The target is bacterial gluconokinase, possibly a single domain of it, and the binder is a nanobody.

Target sequence: MGHSPFLPPLVIMGVSGTGKTVLGAQVAHALDRRFVDADDLHSAANKAKMGSGVPLTDEDRAPWLDSVAVEAARTPAPVIACSALKRTYRDLLRRSAPSLVFIHLDGPREVIADHLARRDHEFMSPDLLDSQLATLEPLAAEEAHATVDVDQSIPDVLNAILDSVNRMSA

Starting nanobody, the first template, numbered straight along the chain: QVQLVESGGGLVQAGGSLRLSCVVSGSNFSSYNVGWYRQAPGKQRELVAAIFSDGGTYYVDSVKGRFTISKDNAKKTVYLQMNSLKPEDTADYFCNLLGIVEDGKFVWGQGTQVTVSS

This is the structural model for those sequences.
Amino acid sequence: MGHSPFLPPLVIMGVSGTGKTVLGAQVAHALDRRFVDADDLHSAANKAKMGSGVPLTDEDRAPWLDSVAVEAARTPAPVIACSALKRTYRDLLRRSAPSLVFIHLDGPREVIADHLARRDHEFMSPDLLDSQLATLEPLAAEEAHATVDVDQSIPDVLNAILDSVNRMSA
Amino acid sequence: QVQLVESGGGLVQAGGSLRLSCVVSGSNFSSYNVGWYRQAPGKQRELVAAIFSDGGTYYVDSVKGRFTISKDNAKKTVYLQMNSLKPEDTADYFCNLLGIVEDGKFVWGQGTQVTVSS
């Protein structure tokens, strides 16, 4: 009996400056899936706090993570851009969407900082980038994921993501 | 590397019960999360139940109260007890380490067929 390819919910994760939104939207389009940017699900209070360069606490994130978990559990499977930096955040999402796979956009700080510095219309405080990098907990072997290097052009990163997803589904 | 072997499927009348077994090879069994999936012909494979390494469980709404997932760490086996079976439960049933990949591909077993006659 032949089986259709399995495509799980995908979370495109990483710190700011790794291209989660741009790459996540393009991945969603290529896979004919809905795209969700988790940053759009933050409360106005959280958005103000991030805009002023103040890191969010776990208490700030709790209702936001609940909203992301609702989206991750929807059918058909979405592609979600979400930083997902702590294991506990990733665990919460997996409890609502157990088949979830993370695509970790990763790279050296200097590469990510350079990407942020080149953006004309959006600023990320250097202190916030450092806070995110300090917060990032490496994904464990038992966490379903793939890591994609961002030290290459956006089209090459996109191709690497799609190659990983297509290989998983074959 | 990791292999999963499903068994326990068969033909059963509506209202009946079956217990599926998934034997998982590998030294890290107790640390993994394990899911039971099903796939009817022409449909996408869907998760129906999961058991996490800490013993927590997950069920999709269509099987809550009818299916129970459990595990035996010593036997490296995950069970799916399926009660009050309905014709719409007819499918191939597969277990998986919840999306863990090897060599870039999800790892599935051969599956076990469950057929529920009306």

Every structure and every verdict below is a prediction model's opinion of the interface, computed and never tested at the bench.

Problem: If G104→Y, in CDR3, were the only difference from the template, would binding remain the same?

Solution: No, it would decrease, and by a large margin in the prediction. In the template, G104 bonds backbone to backbone with the target's M168, near the end of the target chain. With Y104 the model no longer settles on a clear placement, so no new contact can be trusted. A likely reason is size: tyrosine brings a large ring to a spot where the template has no side chain at all. The template keeps G104.

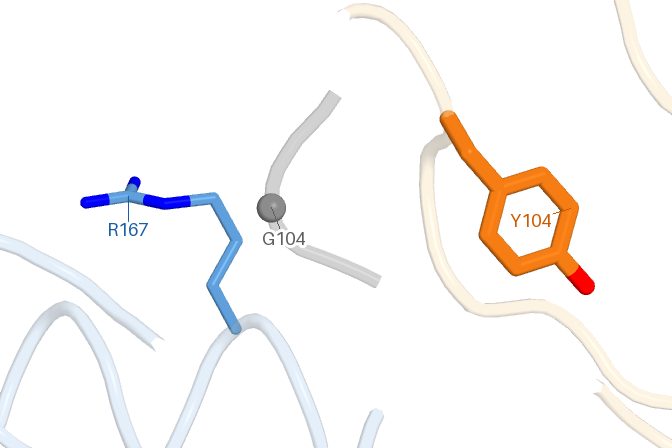
G104→Y laid onto the template's pose, with the old side chain in gray, the new one in orange and the target's R167 in blue. Throughout, dashed lines are the polar contacts of just the one model drawn; a bond that most other predictions lack is treated as absent in the text.

Problem: Would I100→P, also in CDR3, tighten or loosen the grip on the target?

Solution: Loosen it, according to the model, though the drop is plain rather than large. I100 rests against E142 and A144 in a loop of the target. Once proline replaces it, the predicted placement becomes too uncertain to read. Proline is greasy too, so lost greasiness is a poor explanation; its rigid ring, which restricts the backbone, is a likelier one. I100 stays.

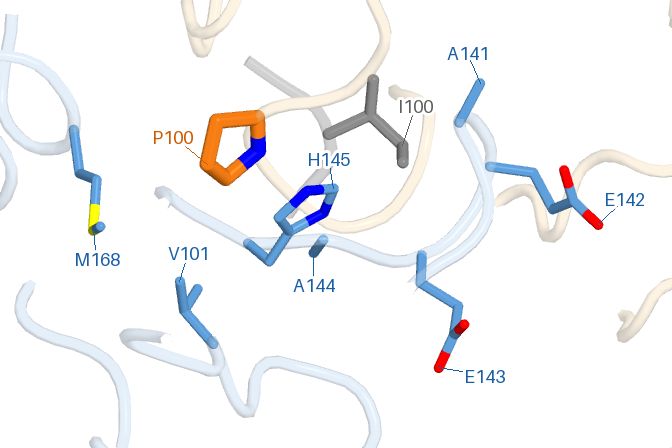
I100→P beside the target's E142 and A144, with neighbors from V101 to M168.

Problem: Explain how Y58→N, in CDR2, changes binding to the target.

Solution: It boosts binding, the model predicts, by a plain step. Y58 lies against the target's P98. The shorter N58 still touches P98, and its side chain adds a hydrogen bond to the backbone of R95. Nearby, the binder's F52 also picks up contact with R94. The inference is that a small polar side chain suits this spot because it can bond to the target's backbone without giving up the proline. N58 joins the template.

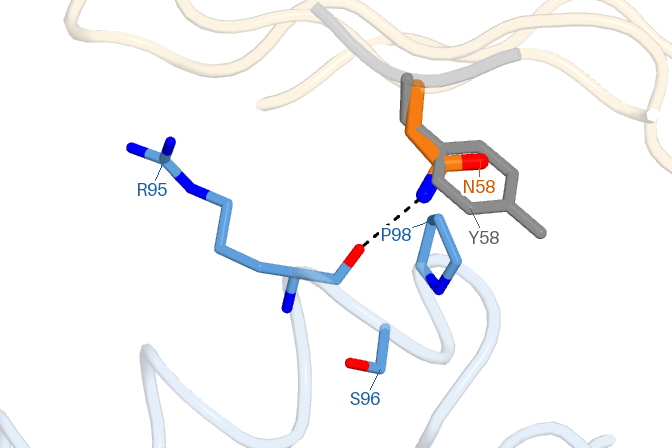
Y58→N near the target's R95, S96 and P98.

Problem: What's S31→G, in CDR1, likely to do to binding?

Solution: Likely diminish it, with a large predicted loss. The contacts don't explain this well. S31 only grazes the target's E142, so little direct contact is at stake, yet the candidate has no placement the model is sure of. One possibility is that glycine, the most flexible residue, leaves the CDR1 loop less well held. That is a guess about the loop, not something the contacts show. The template goes on with S31.

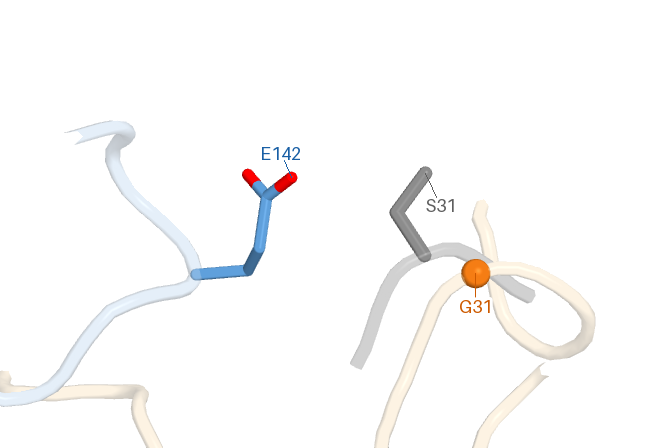
S31→G beside the target's E142.

Problem: If K105→R, in CDR3, were the only difference from the template, would binding remain the same?

Solution: No, it would increase, by a plain predicted margin. K105 merely skims the target's R167 and M168, whereas R105 lies firmly against R167. This is a surprise on charge alone, since two positive groups now sit close together. Perhaps arginine's broad, flat end makes up for that by offering more surface than lysine's. There is a small cost elsewhere, as the binder's I100 loses its touch on A144. R105 is carried forward with N58.

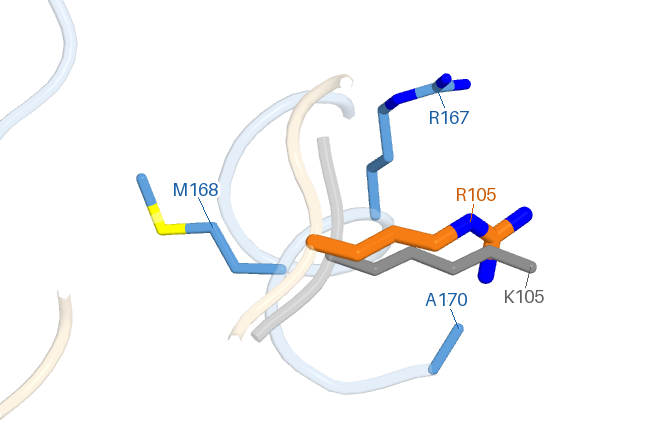
K105→R near the target's R167, M168 and A170.

Problem: Would R105→G tighten or loosen the grip on the target?

Solution: Loosen it, with a large predicted drop. The edit strips away the side chain that rests against the target's R167, and glycine has nothing to put in its place. The model can't then place the binder with confidence. The inference is that this position needs a side chain long enough to reach the target, even one whose charge matches its neighbor's. R105 remains.

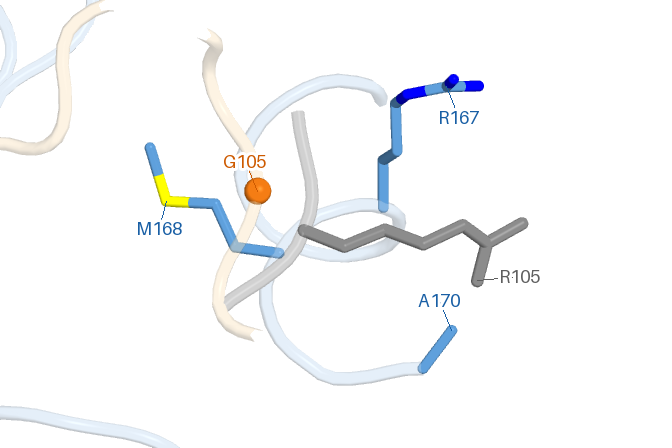
R105→G laid onto the template's pose, near the target's R167, M168 and A170.

Problem: Explain how L98→T, in CDR3, changes binding to the target.

Solution: It erodes binding, and the predicted loss is large. T98 still touches the target's P98, just as L98 does, so the local contact looks intact. The difference appears farther off: the whole predicted pose shifts, and the binder's F106 loses its backbone-to-backbone hydrogen bond with M168. Threonine is smaller and more polar than leucine, so it probably makes a weaker anchor on a greasy proline. L98 holds its place.

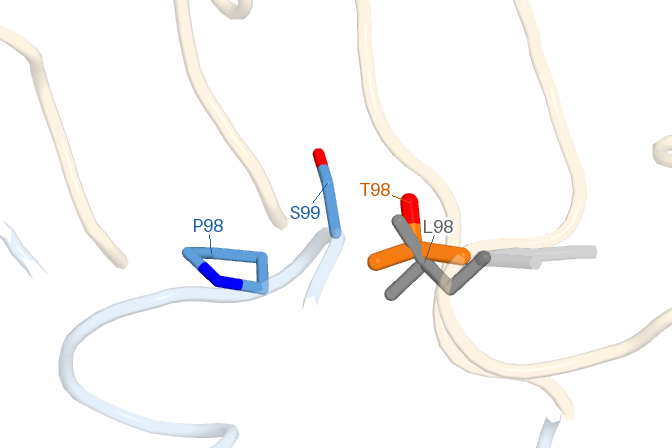
L98→T against the target's P98 and S99.

Problem: What's F52→V, in CDR2, likely to do to binding?

Solution: Likely diminish it, by a large amount in the model's view. F52 spreads across the target's R94, R95 and P98, three neighbors in a row. Valine is greasy as well but much smaller and without a ring, and the model finds no dependable placement for the candidate. The loss of broad aromatic surface is the likely reason, since such a ring can lie against both proline and the arginine side chains. The template retains F52.

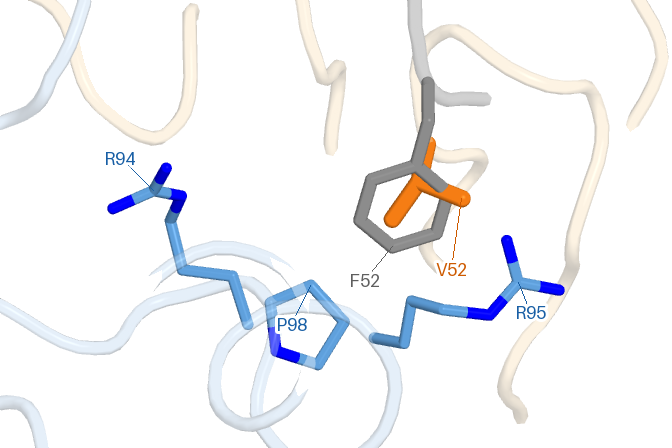
F52→V at the target's R94, R95 and P98.

Problem: If I100→A + F106→R, both in CDR3, were the only differences from the template, would binding remain the same?

Solution: No, it would decrease, with a large predicted loss. I100 touches E142. F106 covers much more of the target, meeting F6, P8, V101, M168 and S169, and it also bonds through its backbone to M168. With both edits in, the pose is no longer reliable. Alanine trims a greasy side chain, while arginine puts a charge into a largely greasy pocket; the second change looks harsher, but the pair can't be separated here. Neither edit is kept.

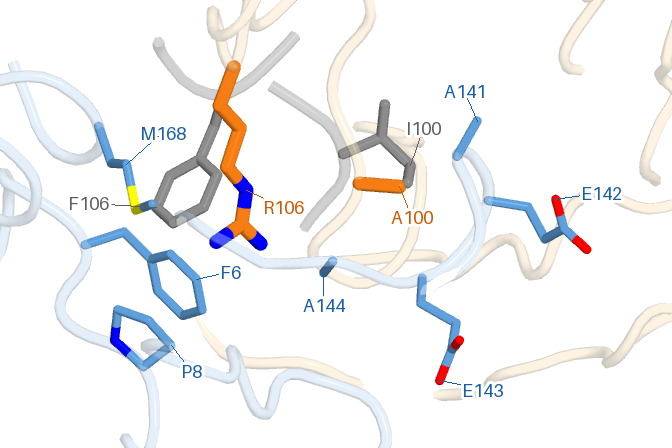
I100→A + F106→R laid onto the template's pose, near the target's F6, P8, E142, A144 and M168.

Problem: Would S31→D + F106→S tighten or loosen the grip on the target?

Solution: Loosen it, and the model expects a large effect. At F106, a small polar serine replaces the ring that fills the space among the target's F6, P8, V101, M168 and S169. At S31, aspartate sets a negative charge near E142, which is itself negative. Either change could plausibly hurt, and the trial doesn't say how much each contributes. The predicted placement is unclear, and the template stands.

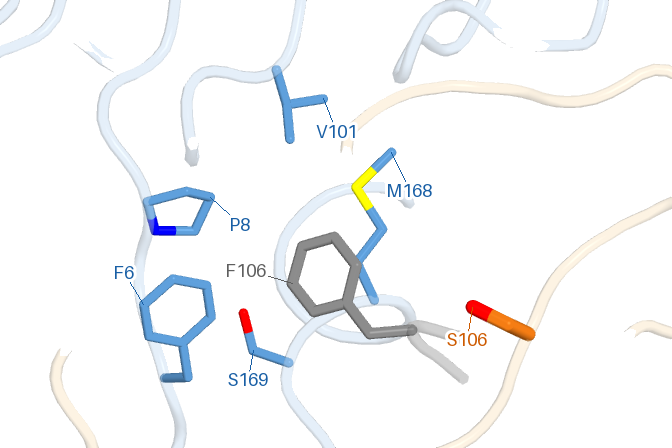
The F106→S part of the pair, laid onto the template's pose, with the target's F6, P8, V101, M168 and S169.

Problem: Explain how A50→V + R105→F changes binding to the target.

Solution: It erodes binding, heavily by the model's estimate. A50, in CDR2, is a small residue tucked against P98, and R105 lies along R167. Valine is bulkier than alanine and may crowd the proline, while phenylalanine swaps a long charged chain for a greasy ring. The candidate has no trustworthy pose, so the share owed to each edit stays unknown. A50 and R105 both remain.

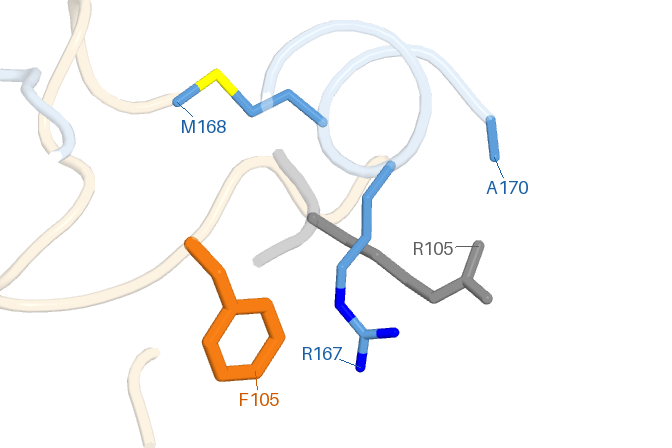
The R105→F part of the pair, laid onto the template's pose, with the target's R167, M168 and A170.

Problem: What's I100→W likely to do to binding?

Solution: Likely diminish it, by a plain rather than large predicted step. I100 sits snugly on E142, but W100 only grazes A141, E142 and A144. There is a gain next door, where the binder's G99 forms a backbone-to-backbone hydrogen bond with A144, yet the candidate still comes out behind. Tryptophan is probably too bulky to settle closely here. The template goes forward with I100.

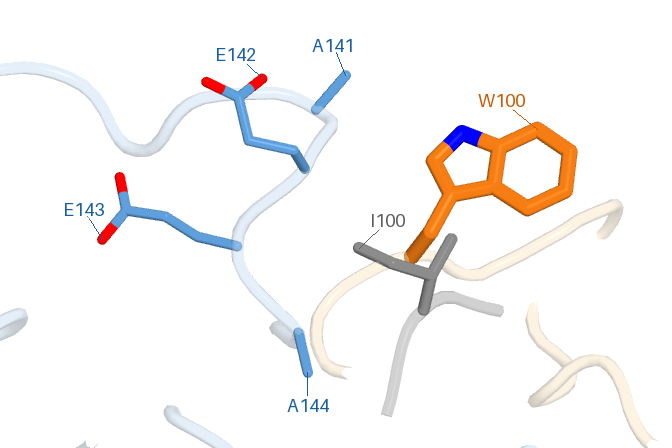
I100→W beside the target's A141, E142, E143 and A144.

Problem: If I100→L + F106→Q were the only differences from the template, would binding remain the same?

Solution: No, it would decrease, again by a large predicted amount. Leucine is close to isoleucine in size and greasiness, so that edit looks mild on paper. Glutamine is another matter: it is polar and has no ring to set among the target's F6, P8, V101 and M168. That makes F106→Q the natural suspect, though only a suspect, because the two edits arrive together. The model commits to no pose, and both original residues stay.

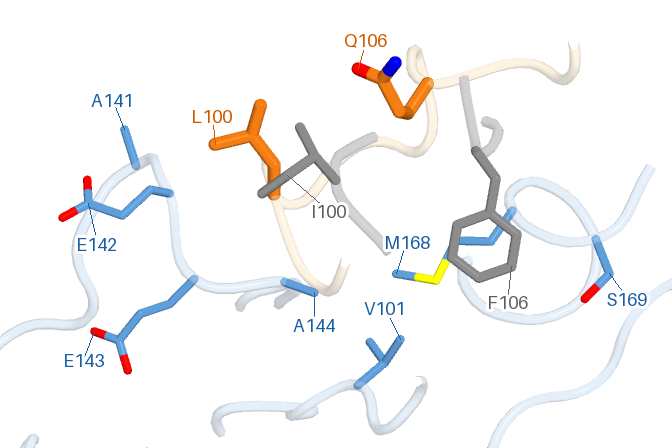
I100→L + F106→Q laid onto the template's pose, near the target's V101, E142, A144, M168 and S169.

Problem: Would F52→G + L98→W tighten or loosen the grip on the target?

Solution: Loosen it, with a large drop predicted. Both residues meet the target's P98, and F52 reaches R94 and R95 as well. Glycine removes the F52 side chain entirely, while tryptophan puts a much larger ring where L98 sits. A gap on one side and crowding on the other would fit the loss of a confident pose, but the trial can't divide the blame. F52 and L98 are retained.

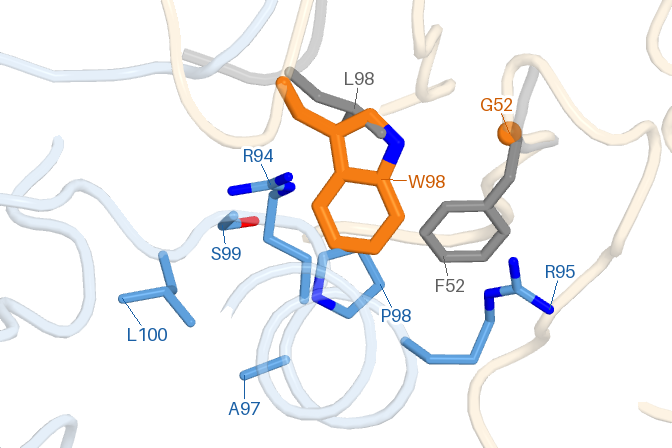
F52→G + L98→W laid onto the template's pose, around the target's R94, R95 and P98.

Problem: Explain how G99→R, in CDR3, changes binding to the target.

Solution: It erodes binding, and the model calls the loss large. G99 hardly meets the target in the template, with just a light touch on A144, so lost contact can't account for the result. More likely the long, charged arginine has no room where glycine passes close by, though with no clear pose this remains an inference. G99 stays.

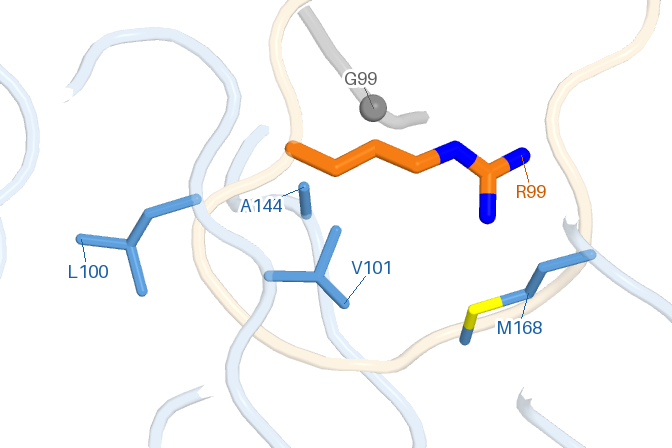
G99→R laid onto the template's pose, near the target's L100, V101, A144 and M168.

Problem: What's V101→L + D103→G, both in CDR3, likely to do to binding?

Solution: Likely enhance it, by a plain predicted margin. V101 barely meets M168, whereas the longer L101 rests on both A144 and M168. D103 gives up something: its backbone hydrogen bond to R167 disappears, and G103 only brushes that residue. Meanwhile G99 gains a backbone-to-backbone hydrogen bond with A144. Extra greasy reach at 101 is the most visible benefit, but the edits come as a pair, so neither can claim the credit. Both enter the template.

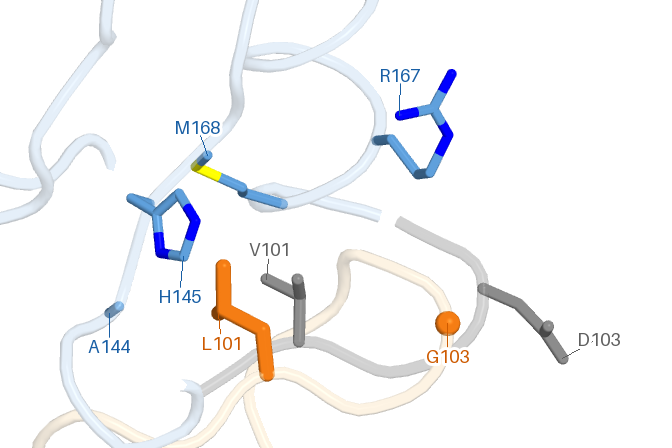
V101→L + D103→G near the target's A144, H145, R167 and M168.

That last template is the best design overall. It carries Y58→N, K105→R, V101→L and D103→G, and it is predicted to bind far better than the starting nanobody.

Final nanobody: QVQLVESGGGLVQAGGSLRLSCVVSGSNFSSYNVGWYRQAPGKQRELVAAIFSDGGTNYVDSVKGRFTISKDNAKKTVYLQMNSLKPEDTADYFCNLLGILEGGRFVWGQGTQVTVSS

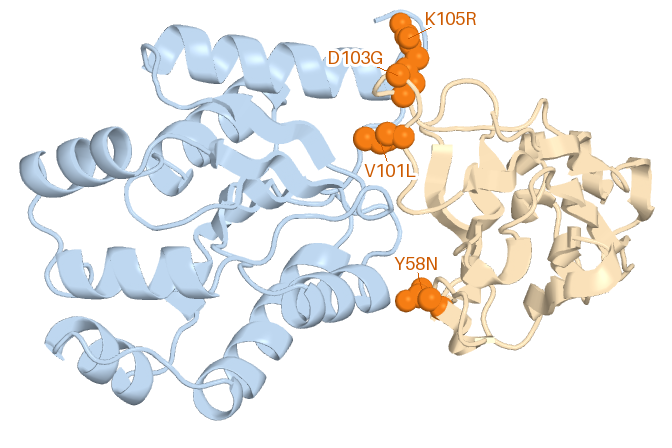
The whole final complex, with the target in pale blue, the binder in pale orange and the side chains that differ from the start as orange spheres.

What, then, does this target want from a binder? The predictions favor greasy side chains around the target's P98: F52 and L98 both rest there, and shrinking either one alone costs a great deal. N58 adds a small polar partner for the backbone of R95, and D54 forms a salt bridge with R95 that no trial tests. At 106, an aromatic ring suits the pocket lined by F6, P8, V101 and M168. Arginine, serine and glutamine all fare badly there, though always alongside a second edit.

Position 105 favors a long side chain against R167, with arginine ahead of lysine and glycine far behind. Position 100 favors isoleucine: proline and tryptophan each do worse alone, while alanine and leucine are tried only in pairs. Leucine at 101 looks helpful next to A144 and M168, with the caution that it arrives together with G103.

As for what to avoid, the predictions speak against large side chains at G99 and G104, where the binder's backbone runs close enough to bond with A144 and M168. They also advise leaving S31 alone, even though its contacts don't show why.